The target was a DUF2147 domain-containing protein from Alphaproteobacteria.

Target sequence: MTRFLSWAAALGLAALTAAPALAASASPVGSWEVTTGEARYKITACGDNGELCAKLIWLRDDQRTEQNLAVLNKYVVRGAEQTTANEWQGNVLFDGKAYEGRMTLKSTNYMTLKGCSGILCQTYQLTRI

Starting nanobody, numbered sequentially along the chain: EVQLVESGGGLVQPGGSLRLSCTTSTSNFNPYIMGWYRQAPGKQRELVASISSDGRTEYADSMKGRFTISRDNARNTVFLEMNNLTTEDTAVYYCNAMKIPHSFQEVDYWGQGTQVTVSS

Folding the sequences together gives this model.
């Protein structure tokens, strides 16, 4: 009797069910707004090995410049590969120039999206929406 | 469109100093990364110094310690203080205004340039 109860109690594999929820909360996938309210991005899985893409999906009225509108509803980061537990990095080529894109997940609901042209970089802070 | 006007160039003796200024036509100067570039005869244009909208600076290695970039957002002006000049600093110096907008494609504007000549 004690051996069967020990094995049934050892099958408290209910602890395994908590791990998947934590993994889901550690993903940049979803929709995000720049903390200044200027723009919104949608991040999706877009490759076979966990690559991520970022699409510009909305612009505040004062950000609707000709250059920003040219890529509205298009990907601005493509095929970003995971480099650490919380970082993804990809190169983006627009109009013959190469740009670096970096996504860094700071918490479940806070991340940064960084664009670089050589050593000069611009970082946007984003909150999940 | 952003227009940039450089001033403060001229002729100086080796070991001397100059202060370059660049004034912009835009009323919204703050979002731009401002920079100074130079081009000597027969050479490619090269970065001298840059200053971000929040005041962070970058310098080319050969300019560190001799050159200082600064900005006055209230006057829409960027400065380059150049000290201990040598004949190798002779070039046309260009002001640049650049940003990386939400498109992640850089947008930049250039001034006409100001000549700096270090005589020997």
């Amino acid at each position: 009797m004690t051996r069967f109860l020990s094995w049934a109690a050892a099958l408290g594999l209910a602890a395994l069910t908590a791990a998947p929820a934590l993994a889901a909360s550690a993903s940049p996938v979803g929709s995000w707004e720049v903390t200044t309210g200027e723009a919104r991005y949608k991040i999706t899985a877009c490759g076979d090995n966990g690559e991520l893409c970022a699409k510009l999906i909305w612009l505040r009225d004062d950000q609707r410049t000709e250059q920003n509108l040219a890529v509205l509803n298009k990907y601005v980061v493509r095929g970003a590969e995971q480099t650490t537990a919380n970082e993804w990095q990809g190169n983006v080529l627009f109009d013959g120039k190469a740009y670096e894109g970096r996504m860094t997940l700071k918490s479940t609901n806070y991340m940064t999206l960084k664009g670089c042209s050589g050593i000069l970089c611009q970082t946007y802070q984003l909150t999940r929406i | 469109e952003v227009q940039l006007v450089e001033s403060g160039g001229g002729l100086v003796q080796p070991g001397g100093s100059l202060r370059l200024s660049c004034t912009t036509s835009t009323s919204n100067f703050n979002p731009y990364i401002m920079g100074w570039y130079r081009q000597a005869p027969g050479k490619q244009r090269e970065l001298v110094a840059s200053i971000s909208s929040d005041g962070r600076t970058e310098y080319a290695d050969s300019m560190k310690g001799r050159f200082t970039i600064s900005r006055d957002n209230a006057r829409n002006t960027v400065f380059l203080e150049m000290n201990n000049l040598t004949t190798e600093d002779t070039a046309v110096y260009y002001c640049n205004a650049m940003k990386i907008p939400h498109s992640f494609q850089e947008v930049d504007y250039w001034g006409q340039g100001t000549q700096v000549t270090v005589s020997s």

All structures and binding outcomes here came from prediction, and none was measured.

Candidate 1 carried S103F and V107S in the binder's CDR3 loop. S103 had hydrogen-bonded to target Q67 and, through its backbone, to N68, while resting against V71. V107 had only grazed target Q67. With both mutations in place, predicted binding fell, and the starting design remained the template. No reliable pose emerged. A phenyl ring may have been too bulky beside the target helix, but its effect could not be separated from that of V107S.

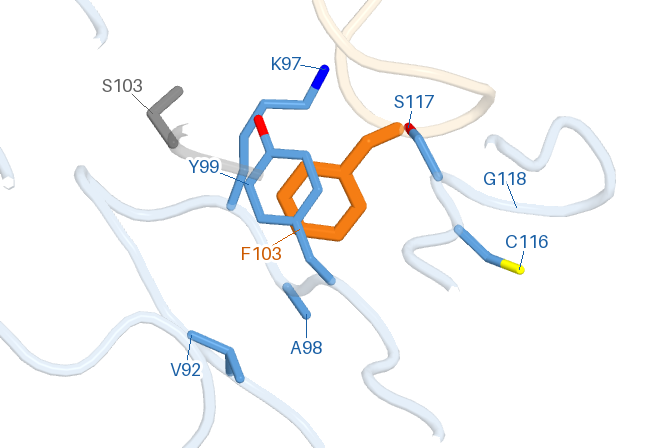
S103F overlaid on the template's pose near target V92, Y99 and S117, with the old side chain gray, the new one orange and target residues blue. Each close-up shows one of several predicted models, with close polar atoms joined by dashes; the discussion ignores those that don't recur across predictions.

Candidate 2 combined H102P and E106V in CDR3. H102 had hydrogen-bonded to target E38, Y41 and N68 and touched A39, L56, L59 and Y124. E106 had formed a salt bridge with target K97, hydrogen-bonded to S117 and leaned on Y99. The predicted effect on the target interface was a probable improvement, and this became the template. P102 kept the contacts with target A39 and Y124 and the backbone bond to Y41, while V106 kept only Y99. Binder S103 moved its side-chain bond from target Q67 to N68. Proline may have stiffened the loop enough to offset the lost polar contacts, though neither mutation was tested alone.

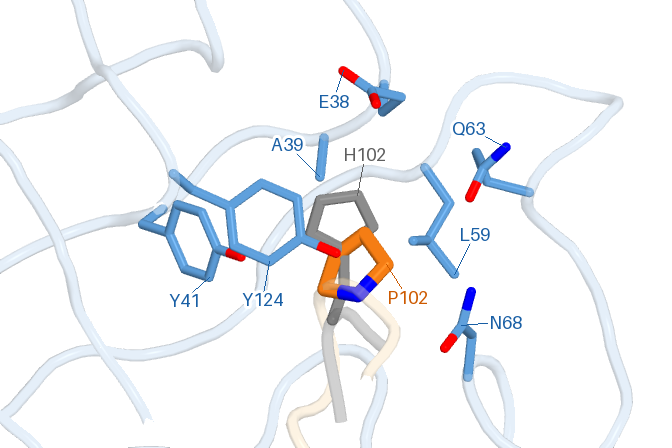
H102P with target E38, A39, Y41 and Y124.

Candidate 3 was P102S, replacing the proline that lay against target A39 and Y124 and bonded through its backbone to Y41. For this variant, the interface was predicted to bind far worse, so P102 stayed. The binder could not be placed with confidence. Serine could in principle make the same backbone bond, which suggested that the ring's packing or rigidity was what mattered.

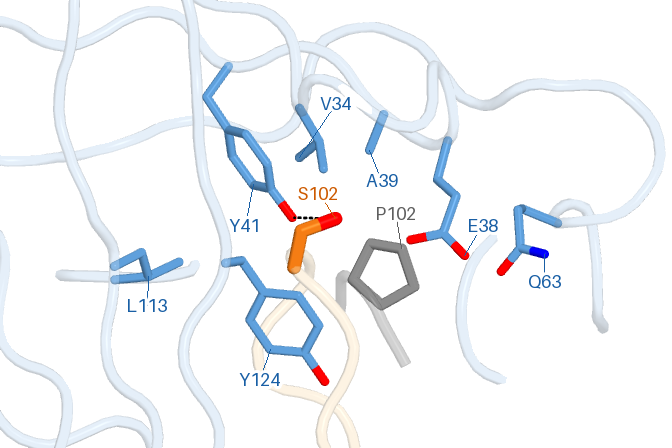
P102S with target A39, Y41 and Y124.

Candidate 4 made the CDR3 mutation V107L, where valine now rested against target Q67. Modelled binding to the target, given V107L, dropped, and the template was unchanged. There was no dependable pose, so contacts could not explain the loss. One possibility was that the shorter, beta-branched valine better supported the loop's shape.

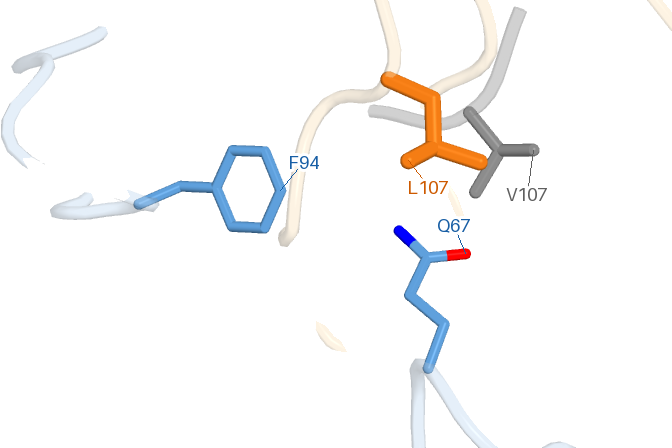
V107L with target Q67 and F94.

Candidate 5 introduced M98K near the start of CDR3, where methionine had touched target L120. With M98K, the binder was predicted to hold the target about as firmly, and the template kept M98. Lysine still lay against L120, while binder I100 gained contact with that leucine and binder P101 gained a backbone bond to target Y124. The hydrocarbon stem of lysine probably stood in for methionine.

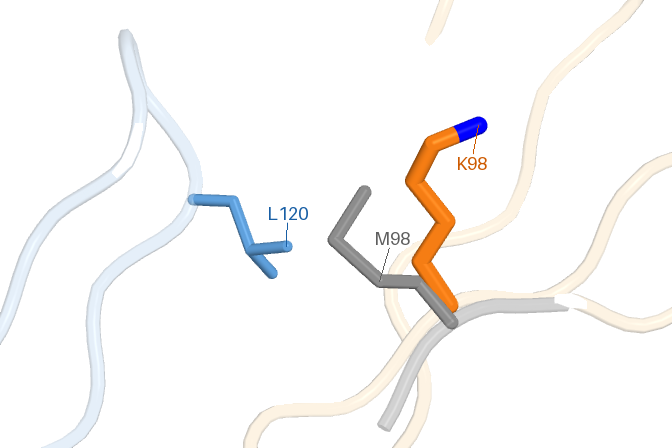
M98K beside target L120.

Candidate 6 was F104S in CDR3. The phenylalanine had sat against target V76, L113, K114, G115 and Y124, a largely nonpolar patch of strand surface. With F104S in place, predicted binding fell sharply, and F104 was retained. The model gave no trustworthy arrangement of the complex. A small hydroxyl side chain presumably could not cover the hydrophobic surface that the ring had buried.

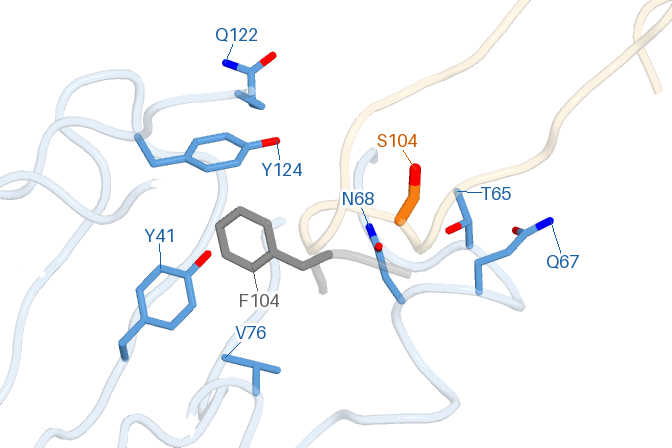
F104S overlaid on the template's pose, with target Y41, V76 and Y124.

Candidate 7 carried Y32N in CDR1, where tyrosine had made no consistent contact with the target. The computed verdict on Y32N was a probable improvement, and it entered the template. N32 hydrogen-bonded to the backbone of target C121. Binder I33 gained contact with target I119, and binder I100 and V106 with L120, while F104 lost target K114. The short amide apparently met a backbone group that tyrosine did not, and may have let the binder settle against this nonpolar stretch.

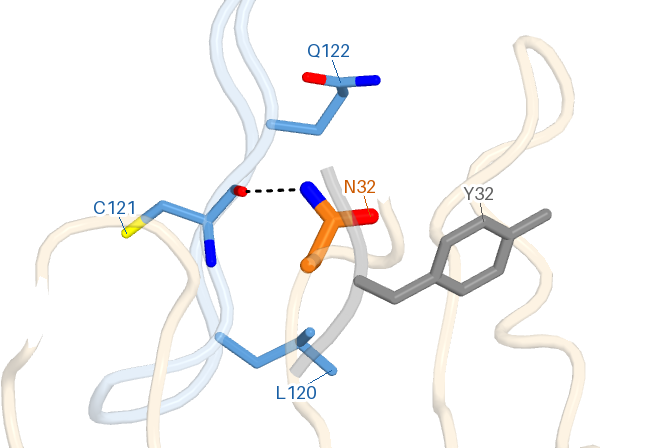
Y32N, with the old binder overlaid on the new pose beside target L120, C121 and Q122.

Candidate 8 paired the reversion N32Y with V106I. N32 had bonded to the backbone of target C121, and V106 had touched target L120 and made a backbone bond to Q67. The interface of this variant bound worse in the prediction, and neither mutation was kept. Y32 again had no steady partner, I106 lay against target F94, and binder I33 and I100 lost their respective contacts with target I119 and L120. Given candidate 7, losing N32 was the likely cause, leaving the effect of V106I unresolved.

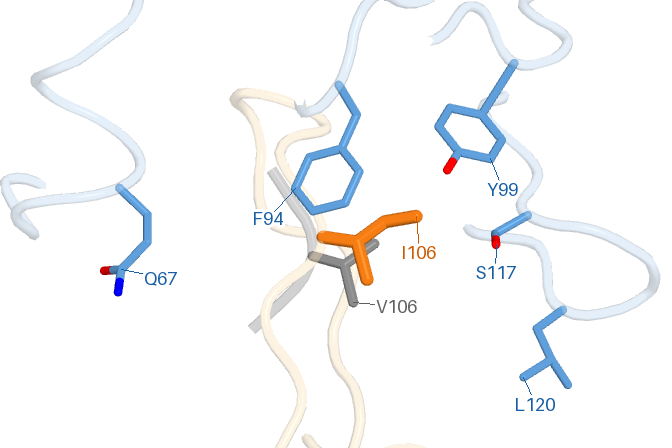
V106I with target Q67, F94 and L120.

Candidate 9 combined R56K in CDR2 with S103H. R56 had hydrogen-bonded to the backbone of target I119, and S103 had both touched and bonded to target N68. Given these mutations, predicted binding dropped steeply, and the template stood. No clear pose was obtained. Histidine may have crowded the helix around N68, or the shorter lysine may have missed the backbone that arginine reached.

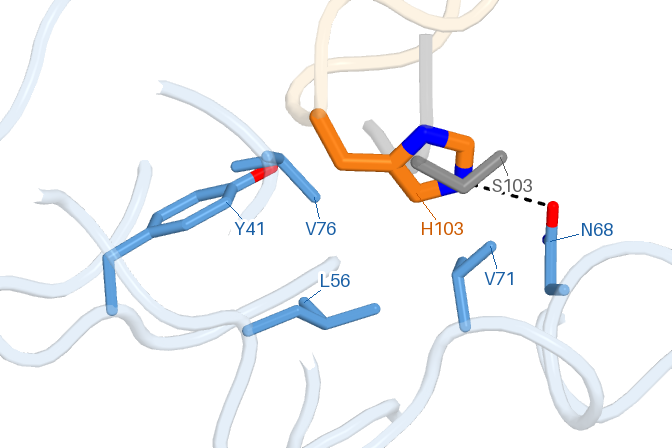
S103H with target Y41, N68 and V71.

Candidate 10 changed S103 alone, as S103L, removing the hydroxyl that bonded to target N68. With S103L, the binder was expected to hold the target far less firmly, so serine stayed. Its placement on the target was uncertain. Together with the phenylalanine and histidine variants, this single mutation suggested that position 103 needed a side chain that was small as well as able to hydrogen-bond.

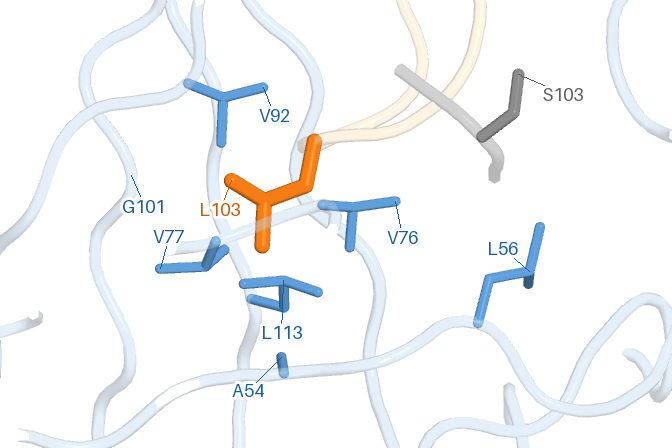
S103L overlaid on the template's pose near target L56, V76, V92 and L113.

Candidate 11 carried R56S and Q105S. R56 had reached the backbone of target I119, while Q105 in CDR3 had lain along target Q67 and V71, with a backbone bond to Q67. With both serines in place, computed binding fell a long way, and the pair was discarded. S56 had no lasting contact, and S105 only brushed target Q67, V71, F94 and D95, although binder S103 gained V71. Losing the hold on I119 was a plausible cause, but the mutations were not separated.

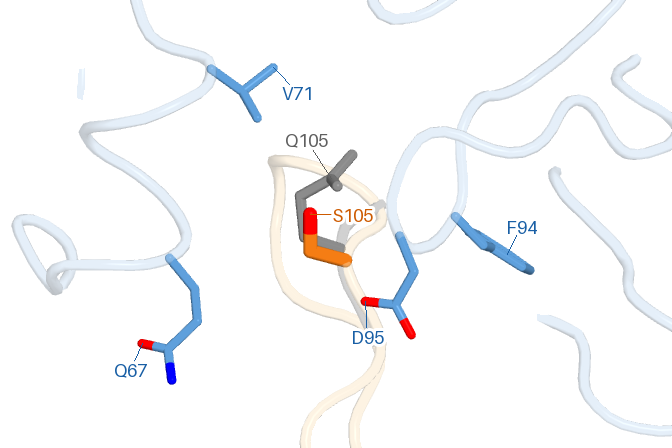
Q105S with target Q67, V71, F94 and D95.

Candidate 12 was I33L in CDR1, where isoleucine had touched target I119 and L120. The prediction for I33L was a probable improvement, and a large one, so it joined the template. Leucine touched the same residues, and the contact changes appeared in CDR3. Binder I100 gained a backbone bond to target Q122, F104 gained a backbone-to-backbone bond with target D95 while losing V76, and V106 came against D95. Moving the side-chain branch outward may have eased the fit on I119 and L120, allowing CDR3 to seat better.

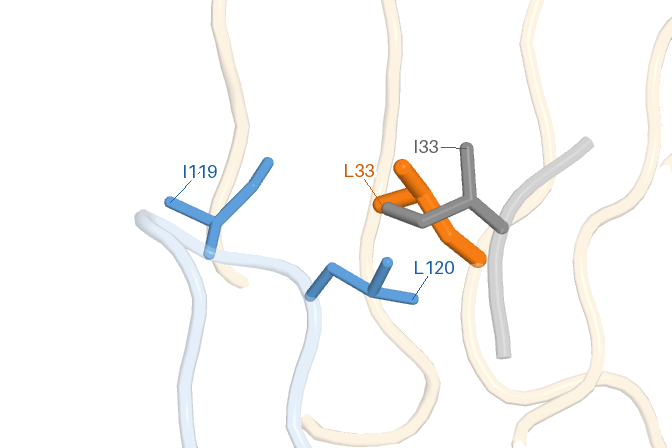
I33L beside target I119 and L120.

Candidate 13 combined L33M with I100W. L33 had rested on target I119 and L120. I100 had fitted among target F94, L120, C121 and Q122, with backbone bonds to Q122 and Y124. For this variant, the modelled interface bound far worse, and L33 and I100 were kept. No credible pose resulted. Tryptophan was perhaps too large to let the backbone stay against the target strand, though the more flexible methionine could also have contributed.

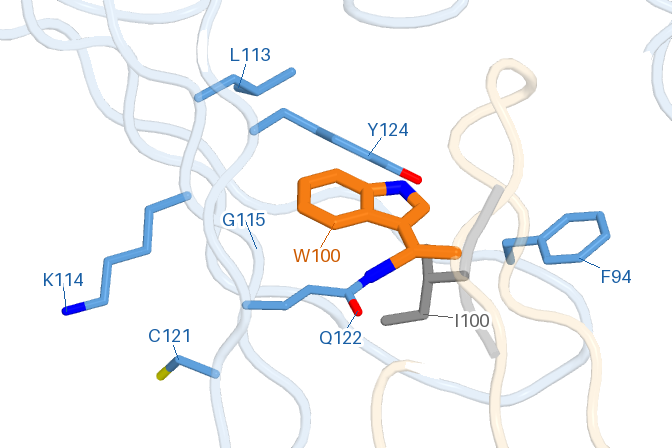
I100W with target F94, C121, Q122 and Y124.

Candidate 14 carried E58L in CDR2 and F104K. E58 had only skimmed target I119, whereas F104 had contacted target V92, F94, L113 and Y124 and paired its backbone with that of D95. Predicted binding, given this pair, dropped heavily, and the template did not change. The binder found no well-defined position. A charge in the hydrophobic site was the likelier problem, in keeping with F104S, although a cost from E58L was not excluded.

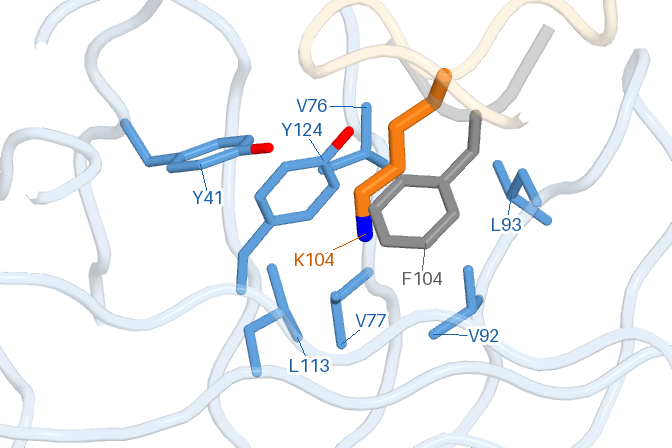
F104K overlaid on the template's pose, with target V76, V92, L113 and Y124.

Candidate 15 made two CDR3 mutations, P101I and S103Y. Both old residues had touched target N68, with S103 hydrogen-bonding to it and the P101 backbone bonding to target Y124. With these mutations, the binder held the target much less firmly in the model, and both were rejected. New contacts could not be read reliably. Tyrosine matched the pattern of bulky residues faring poorly at 103, and removing proline may also have loosened the loop.

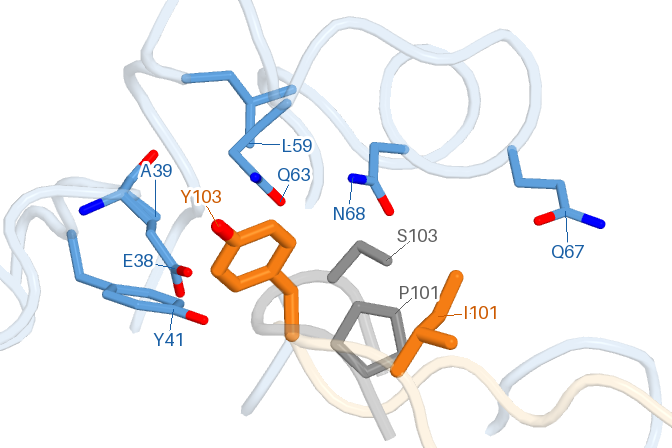
S103Y and P101I with target Y41, Q63, Q67 and N68.

Candidate 16 paired R56I with P101T. In this template R56 lay against target I119, and P101 touched target N68 and made a backbone bond to Y124. With the pair in place, predicted binding fell, and neither was carried forward. I56 still touched I119, and T101 kept the Y124 bond and added one to N68. However, binder I100 lost its backbone bonds to target Q122 and Y124, and binder V106 lost its bond to target D95. Proline may have been holding the neighbouring backbone in register, though R56I could have shared the blame.

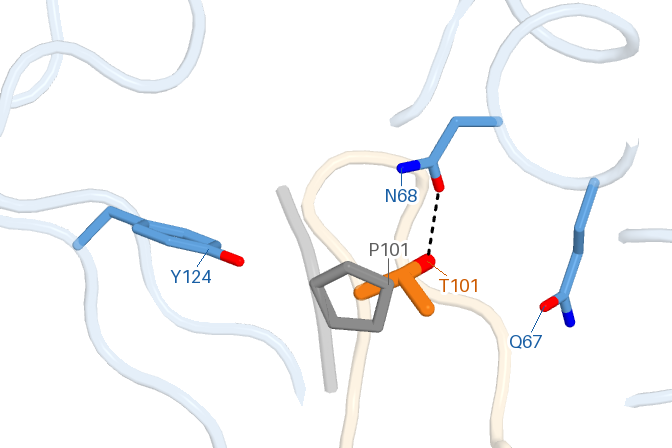
P101T with target Q67, N68 and Y124.

Candidate 17 introduced S52E in CDR2 and V106D. S52 had made only glancing contact with target I119. V106 had touched target F94, D95 and L120, with backbone bonds to Q67 and D95. The computed effect was a probable impairment, and a severe one, so the template stood. E52 found no steady partner, while D106 formed a salt bridge with target K97 and a hydrogen bond to S117 in place of valine's contacts. Binder L33 lost target I119, and I100 lost target F94 and its bond to Q122. Aspartate had taken the same polar partners as the original E106 and may have drawn the loop out of position, although S52E was not ruled out.

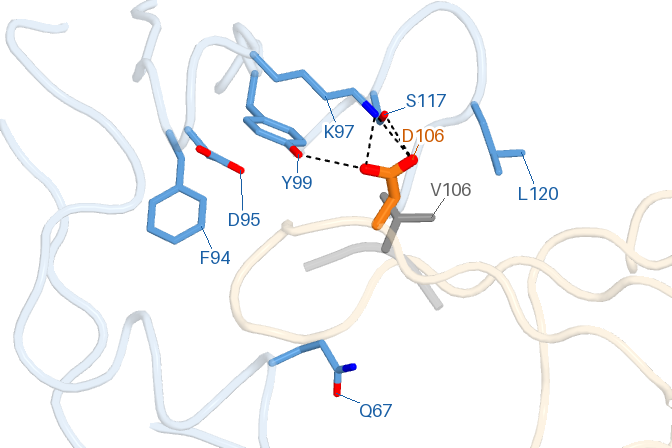
V106D with target F94, D95, K97 and S117.

Candidate 18 combined M98K and Q105S. M98 had touched target L120, and Q105 had lain along target Q67 and V71, with a backbone bond to Q67. Given both mutations, predicted binding rose, and this became the template. K98 kept L120, and S105 touched Q67 without the backbone bond. Binder S103 gained target V71 and F104 regained V76, while V106 lost its packing against target D95. The smaller serine may have let its neighbours approach more closely. Still, M98K had been neutral on an earlier template and Q105S had fared badly alongside R56S, so neither could be credited alone.

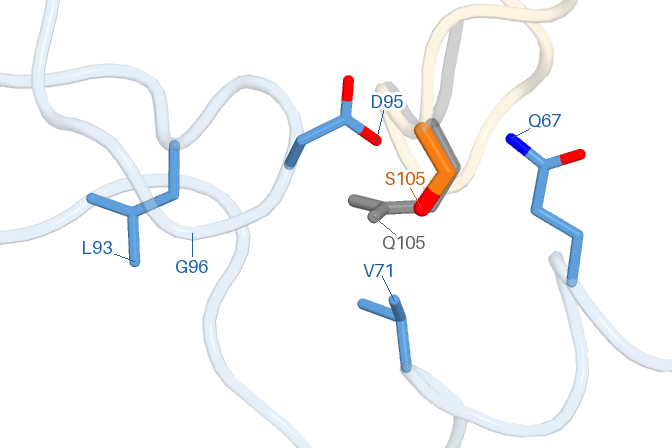
Q105S with target Q67, V71 and D95.

Candidate 18 was the best design overall, with a confidently modelled interface and far better predicted binding than the start. It carried Y32N, I33L, M98K, H102P, Q105S and E106V.

Final sequence: EVQLVESGGGLVQPGGSLRLSCTTSTSNFNPNLMGWYRQAPGKQRELVASISSDGRTEYADSMKGRFTISRDNARNTVFLEMNNLTTEDTAVYYCNAKKIPPSFSVVDYWGQGTQVTVSS

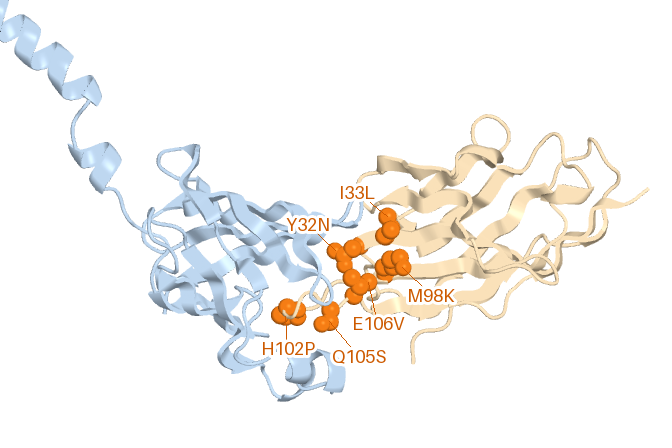
The final complex, with the target pale blue, the binder pale orange and side chains that differ from the start as orange spheres.

The predictions favored an interface carried by CDR3 positions 100 to 106. Binder F104 supplied an aromatic ring for target V76, V92, F94, L113 and Y124. Moderately sized aliphatic residues at 100 and 106 covered target F94 and L120, while their backbones bonded to Q122 and Y124 and to Q67 and D95, respectively. Prolines suited 101 and 102, with the more direct evidence at 102, and a small serine suited 103 beside target N68. Position 98 accepted methionine or lysine against target L120, and serine at 105 was favored in combination with K98.

Outside CDR3, the predictions favored a hold on target I119 to C121: asparagine at binder position 32 for the backbone bond, leucine at 33 for nonpolar fit, and arginine retained at 56. They disfavored bulky residues at 103 and serine at 102 or 104. On the weaker evidence of paired mutations, they also argued against tryptophan at 100, lysine at 104 and an acidic residue at 106, even when that acid formed a salt bridge.